Designing a minibinder against a bacterial ankyrin repeat protein

The target is a bacterial ankyrin repeat domain-containing protein, possibly one domain of it: MGKKKKNLPKNFDELINVGDISALKEVFTRCELDARGGSSKSTALCFYQVPNELVRWLVEQGADINARDNYRKTPLHKHAMSWCGNTELLLDLVQM

The starting binder has 93 residues: SAKAKAVKSLKKAIKAKRKVIREMKKSGPNSKKAKKYFKKFKRNMKKFLKYIQLAGMKKIFPKETVDEVMKEIDNFDPSQMASELSLVEDDDD

This is the structural model for those sequences.
């Protein structure tokens, strides 16, 4: 395998919405763990609907949970202060 | 322990957030109950952030990041949350 891609696939939002963990993990066989996508150039951990199982798996693989998007926001910013943020994800991260 | 207090505070914030969302959908962001639960949400999120710093959990959340979120929470407003809720629940018209 050559160099892994730095950009998430264009359909990553749709993959997140479907929630198929195997399909989501497959993305990271082709992309870097910290690959970026969406209008904010966010890592997967910043997507509001990201399944908690994927988050745990990415962290276990060594993903940077403090990567900043184009607005200098980290997953903590996104999930602590937004209606759509996954505050339960923060609970999982603290307890790991 | 500080970690246990962080977990407890975050659980209270989660519960308060659910109540804010319920009241905002029922009565809008200017509801007295929504504002009350929103203050409780903010208070418990600040406690969570304080306790993760006291617990030395910099490996998970760096001090700089925690300080930024702590500062931004002080300015977090119920109308800002209502606007985000509309953006996520409703597509662009």
């Amino acid at each position: 395998m050559g160099k892994k891609k730095k950009n998430l696939p264009k359909n990553f939002d749709e993959l997140i919405n479907v929630g198929d963990i195997s399909a989501l993990k497959e993305v990271f066989t082709r992309c870097e763990l910290d690959a970026r996508g969406g209008s904010s150039k966010s890592t997967a951990l910043c997507f509001y609907q990201v399944p908690n199982e994927l988050v745990r798996w990415l962290v276990e693989q060594g993903a940077d949970i403090n990567a900043r998007d184009n607005y200098r926001k980290t997953p903590l910013h996104k999930h602590a202060m937004s209606w759509c943020g996954n505050t339960e994800l923060l609970l999982d991260l603290v307890q790991m | 322990s500080a970690k246990a207090k962080a977990v407890k505070s975050l659980k209270k914030a989660i519960k308060a957030k659910r109540k804010v969302i319920r009241e905002m959908k029922k009565s809008g962001p200017n509801s007295k109950k929504a504002k009350k639960y929103f203050k409780k949400f903010k208070r418990n999120m600040k406690k969570f952030l304080k306790y993760i710093q006291l617990a030395g959990m910099k490996k998970i959340f760096p001090k700089e990041t925690v300080d930024e979120v702590m500062k931004e929470i002080d300015n977090f407003d119920p109308s800002q949350m209502a606007s985000e809720l509309s953006l996520v629940e409703d597509d662009d018209d």

The target offers a hydrophobic surface, including Leu76, Ala80, Met81, Leu90, Leu91 and Val94, and a loop carrying Trp83. Its polar partners include Asn66, Arg68, Lys73, His77 and Glu88. Below, residues belong to the binder unless marked as the target's, and the baseline is the best design so far. All structures and outcomes are computed predictions, not measurements.

1. Q: What happens with V69Y in helix 3 and F76L in the following loop?

A: This mutant is expected to be a weaker binder. Tyr69 keeps target Leu76 and His77 but loses valine's contact with target Met81, which position 76 still touches. Two hydrogen bonds disappear elsewhere, so the larger ring may fit poorly.

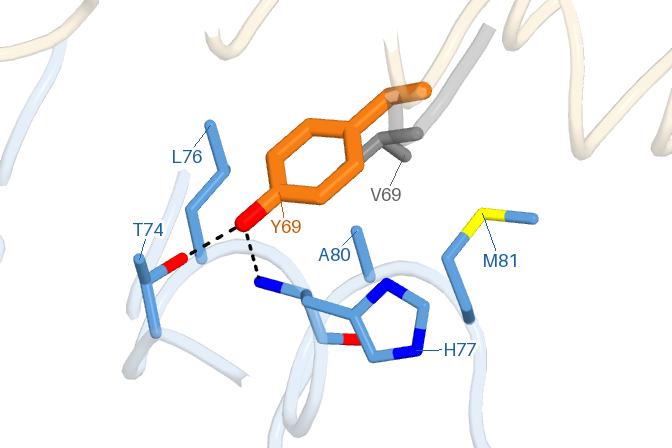
V69Y near target Leu76, His77 and Met81, with the old side chain gray, the new orange and target residues blue. Throughout, dashed lines are the polar contacts of just the one model drawn; the text goes by what most predictions agree on, which may be fewer bonds.

2. Q: How do K3G, F48N, E72P and E84L fare together?

A: A far weaker binder is expected, and it cannot be placed reliably. Previously, Phe48 touched target Val94, Glu72 paired with target Lys73, and Glu84 hydrogen-bonded to target Ser82 and Trp83. Glycine and proline may also destabilize their helices.

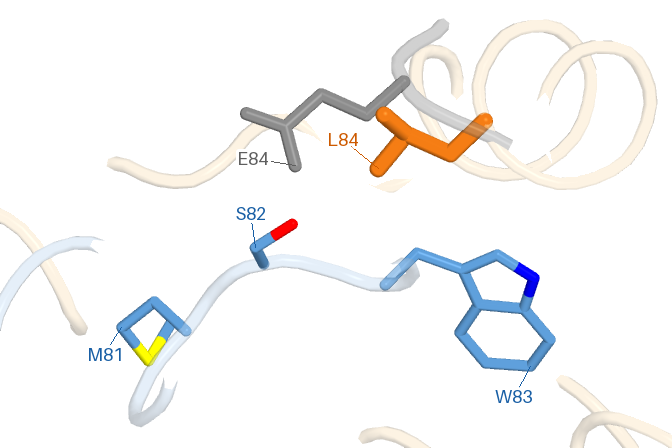
E84L beside target Met81, Ser82 and Trp83.

3. Q: What about V7Y and L10K in helix 1, with V66A and E68H in helix 3?

A: This mutant is expected to be a far weaker binder, with no dependable placement. Leu10 lay against target Leu90 and Leu91, probably a poor setting for lysine's charge. Glu68's salt bridge to target Arg68 is also given up.

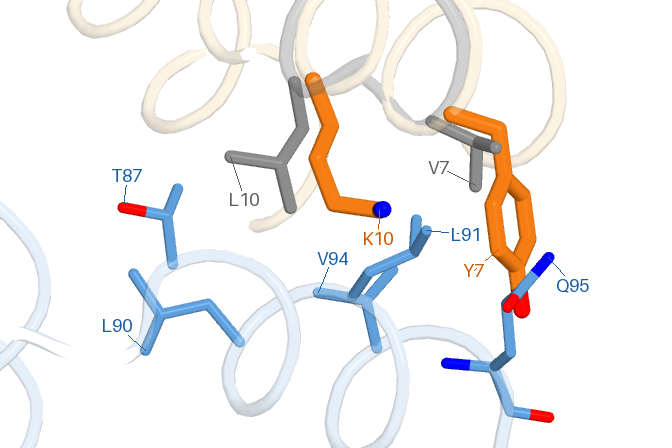
L10K and V7Y, overlaid on the baseline pose, near target Leu90 and Leu91.

4. Q: What do V66S and E68L do in helix 3?

A: They are expected to make a weaker binder. Position 66 only grazes target Leu76 either way. Leu68 still touches target His77 but cannot hydrogen-bond to it or pair with target Arg68, the likely cost.

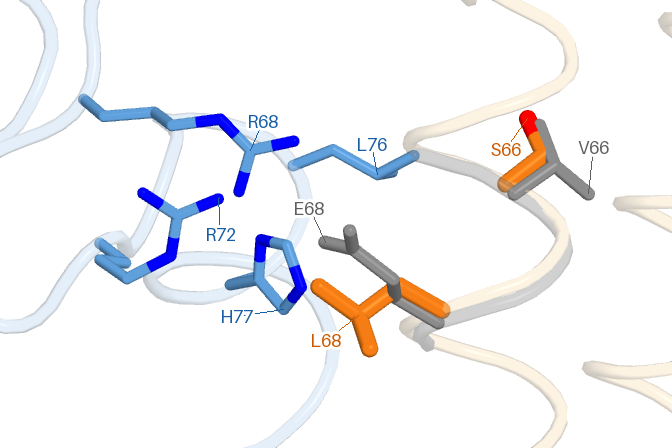
E68L and V66S near target Arg68, Leu76 and His77.

5. Q: What follows from L49F, F76M, M81W and D91V?

A: The mutant is expected to be a stronger binder and becomes the baseline. In helix 4, methionine touched only target Trp83; Trp81 also reaches target Ser82 and Met81, hydrogen-bonding to the latter's backbone. Its broad ring and NH group may suit this loop, though no replacement is isolated. Position 49 shifts from target Leu76 to Ala80, Met76 retains target Met81, and Val91 makes no lasting contact.

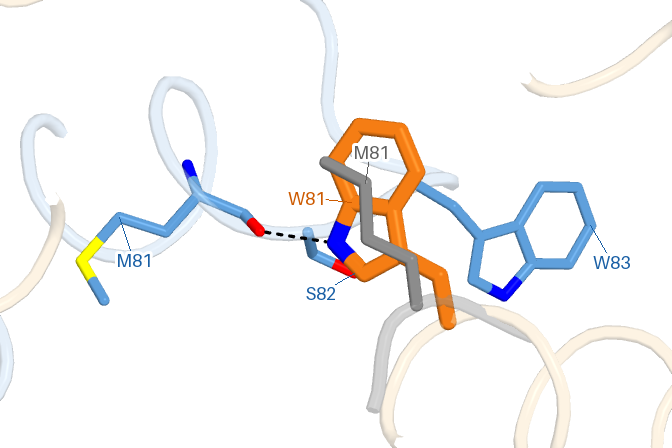
M81W beside target Met81, Ser82 and Trp83.

6. Q: What if two glutamates shrink, through E68A and E84D?

A: A weaker binder is expected. Ala68 loses the bonds to target Arg68 and His77. Asp84 keeps its charge but loses hydrogen bonds to target Ser82 and Trp83, suggesting that reach matters.

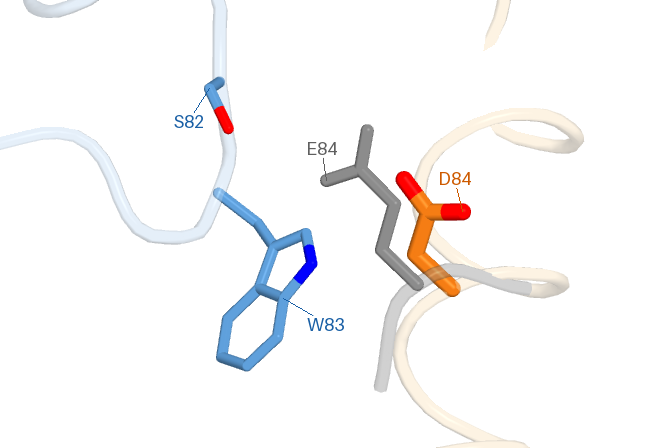
E84D beside target Ser82 and Trp83.

7. Q: How does helix 2 respond to M45F and F48H?

A: The result is expected to be a far weaker binder. Phe45 adds contact with target Leu90, while His48 loses it and keeps only target Val94. Polar histidine may suit this patch poorly, or Phe45 may crowd its neighbors.

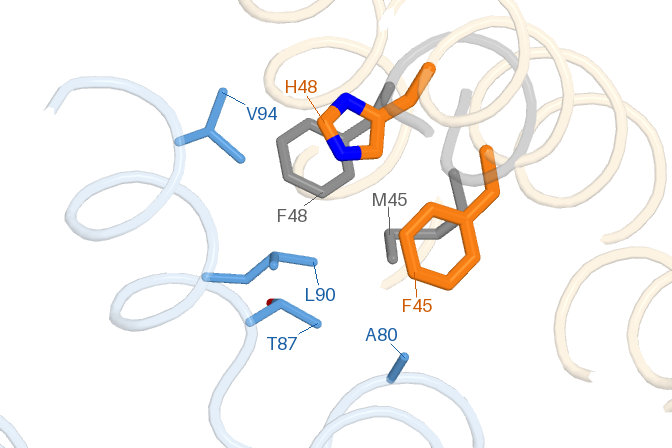
M45F and F48H near target Ala80, Leu90 and Val94.

8. Q: What comes of T65V and E72Q in helix 3?

A: A stronger binder is expected, and both replacements carry forward. Valine touches target Thr74 and Leu76 as threonine did, perhaps matching the leucine better without a hydroxyl. Gln72 exchanges a salt bridge to target Lys73 for a hydrogen bond.

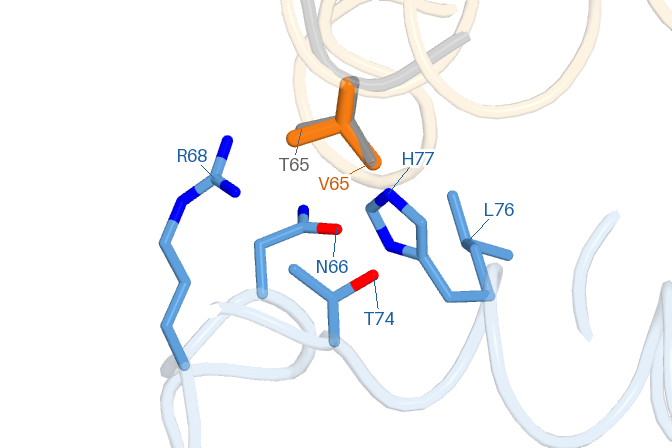
T65V near target Thr74 and Leu76.

9. Q: Where do F48M, F49L, K59L and D90N lead?

A: The mutant is expected to be a comparable binder, so the baseline stays. Met48 loses target Leu90 and only brushes target Val94, while Leu49 returns to target Leu76. Leu59 and Asn90 make no lasting contact. New helix 1 contacts with target Leu91 and Gln95 may compensate.

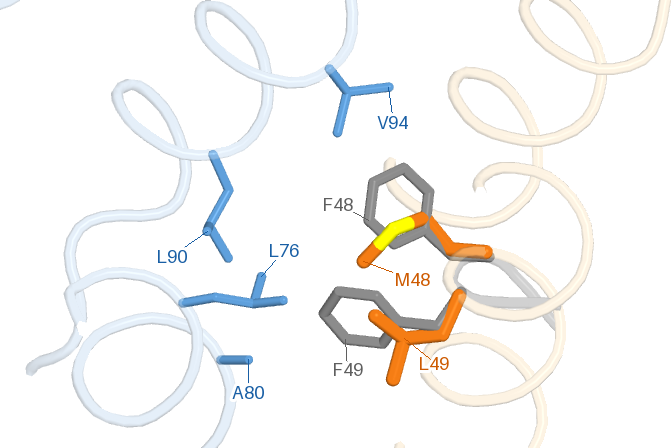
F48M and F49L near target Leu76, Ala80, Leu90 and Val94.

10. Q: What happens with V65D and V69F in helix 3, plus W81S and E84A in helix 4?

A: This is expected to be a far weaker binder, and it sits differently. Asp65 and Phe69 both leave target Leu76, while Ser81 and Ala84 lose hold of the target's Trp83 loop. Disturbing both patches probably explains the large drop.

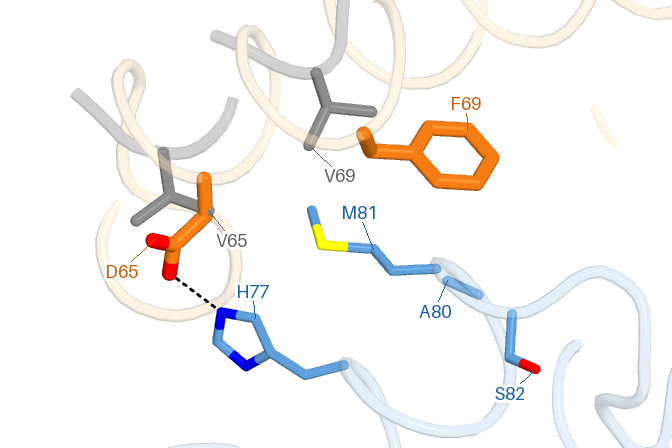
V69F and V65D near target His77 and Met81, with the old binder overlaid on the new pose.

11. Q: What do P78A and L87A do in helix 4?

A: A similarly strong binder is expected, and neither is kept. Neither position steadily contacts the target before or after, which plausibly explains the tolerance.

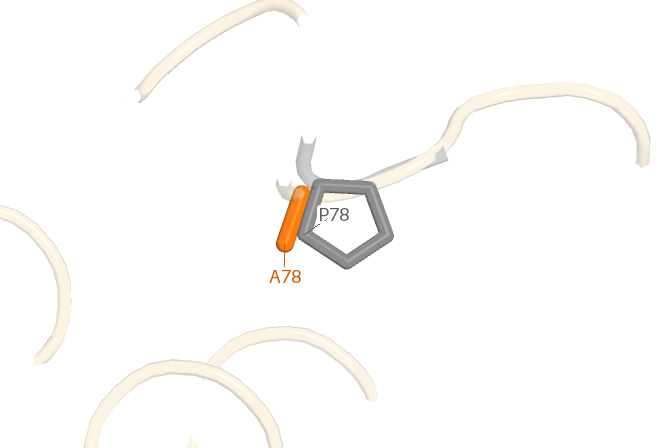
P78A, with no target residue close enough to draw.

12. Q: How about F38A in helix 2 and P62S in a loop?

A: This mutant is expected to be a stronger binder and takes over as baseline. Unlike phenylalanine, Ala38 touches target Trp83, and Val20 and Phe41 gain that contact too. Removing bulk may let the target's ring settle in. Ser62 loosens proline's contact with target Asn66, but its contribution cannot be separated.

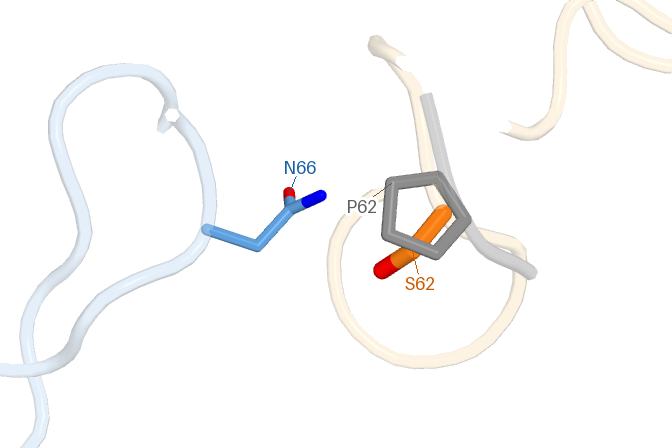
P62S beside target Asn66.

13. Q: What do two tyrosines, R18Y and E84Y, bring?

A: They are expected to give a weaker binder. In helix 1, Tyr18 hydrogen-bonds to target Glu88 where arginine formed a salt bridge. Tyr84 touches target Trp83 and Cys84 without glutamate's bonds to their backbone. Aromatic contact apparently cannot replace those interactions.

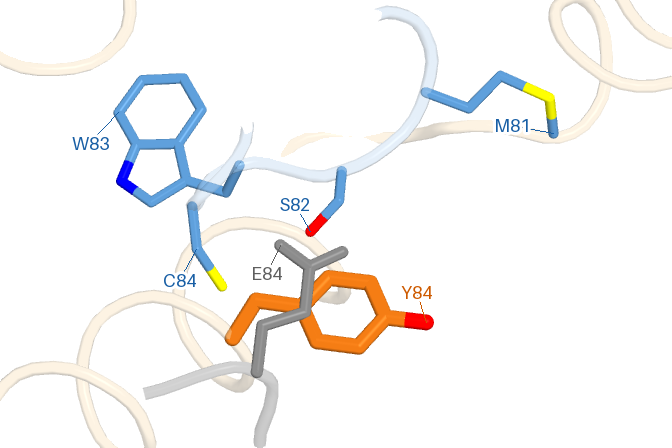
E84Y near target Ser82, Trp83 and Cys84.

14. Q: How do K59R, E64Q, P78I and L85F fare?

A: A weaker binder is expected. Arg59 loses a backbone hydrogen bond with target Asn66, and neutral Gln64 loses a salt bridge to target Arg68; either could matter. Ile78 has no lasting contact, and position 85 moves from target Cys84 to Trp83.

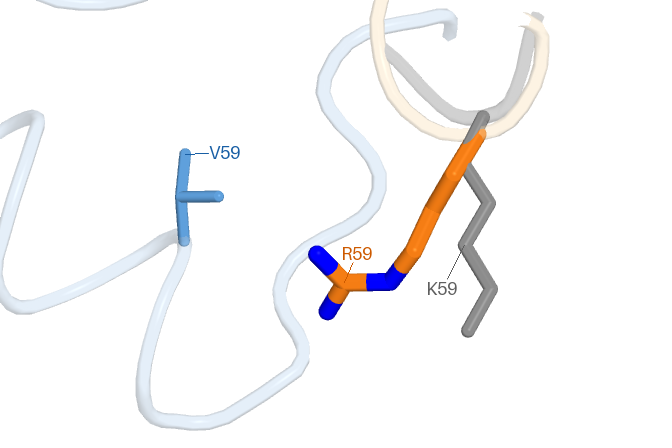
K59R near target Val59.

15. Q: What results from L10S, F48A, K59D and D93Y?

A: The mutant is expected to be a far weaker binder. Ser10 loses target Leu90, and Ala48 loses target Leu90 and Val94, probably leaving hydrophobic surface poorly covered. Asp59 drops the bond to target Asn66, and terminal Tyr93 finds no steady partner.

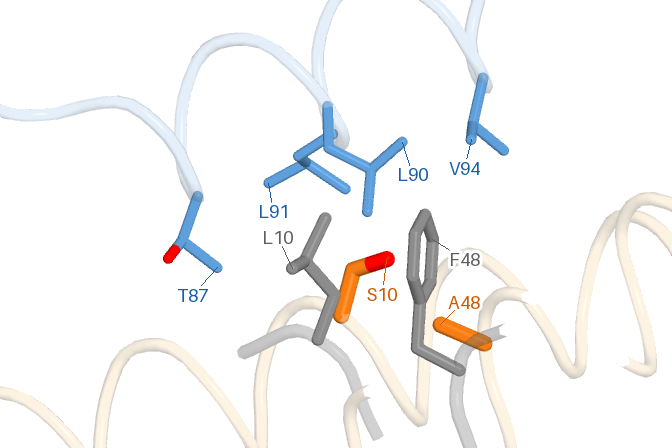
L10S and F48A near target Leu90, Leu91 and Val94.

16. Q: What do F41T and I52W do in helix 2?

A: A far weaker binder is expected. Thr41 still touches target Trp83 and Trp52 target Val94, so their own contacts do not explain it. Lys3 and Phe61 lose target Val94, perhaps displaced by the bulky tryptophan.

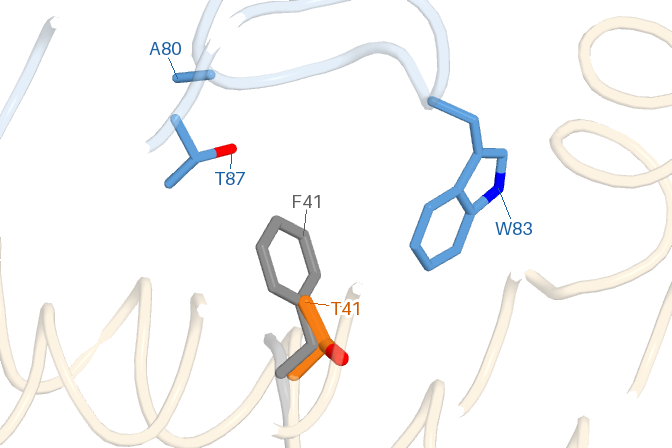
F41T near target Ala80, Trp83 and Thr87.

The best design is mutant 12, expected to be a far stronger binder than the start. It carries F38A, L49F, P62S, T65V, E72Q, F76M, M81W and D91V.

Its sequence is: SAKAKAVKSLKKAIKAKRKVIREMKKSGPNSKKAKKYAKKFKRNMKKFFKYIQLAGMKKIFSKEVVDEVMKQIDNMDPSQWASELSLVEDVDD

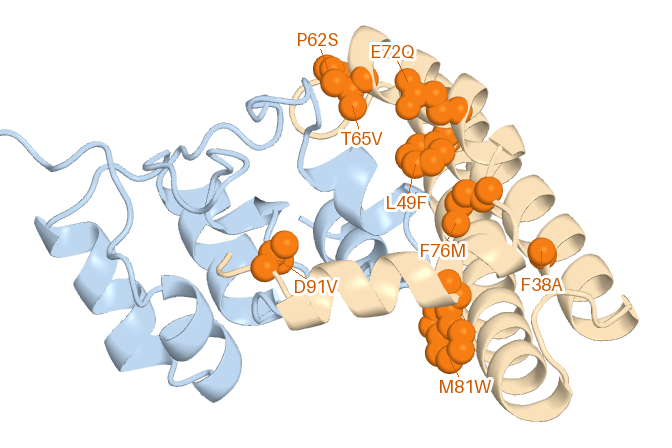
The final complex, with the target pale blue, the binder pale orange and changed side chains as orange spheres.

The predictions favor fitted hydrophobic side chains on the target's helices: Leu10, Phe48 and Ile52 over target Leu90, Leu91 and Val94, and Phe49, Val65 and Val69 around target Leu76. Around target Trp83, they favor small Ala38 with aromatic Phe41 and Trp81, plus Glu84 bonding to the loop's backbone. Among polar contacts, they favor Glu64 and Glu68 facing target Arg68, and Arg18 facing target Glu88, while neutral glutamine serves at 72.

Because replacements come in groups, these preferences are inferences. The predictions argue against polar residues at 10 or 48, alanine at 48, large rings at 52 or 69, and giving up Glu68 or Glu84.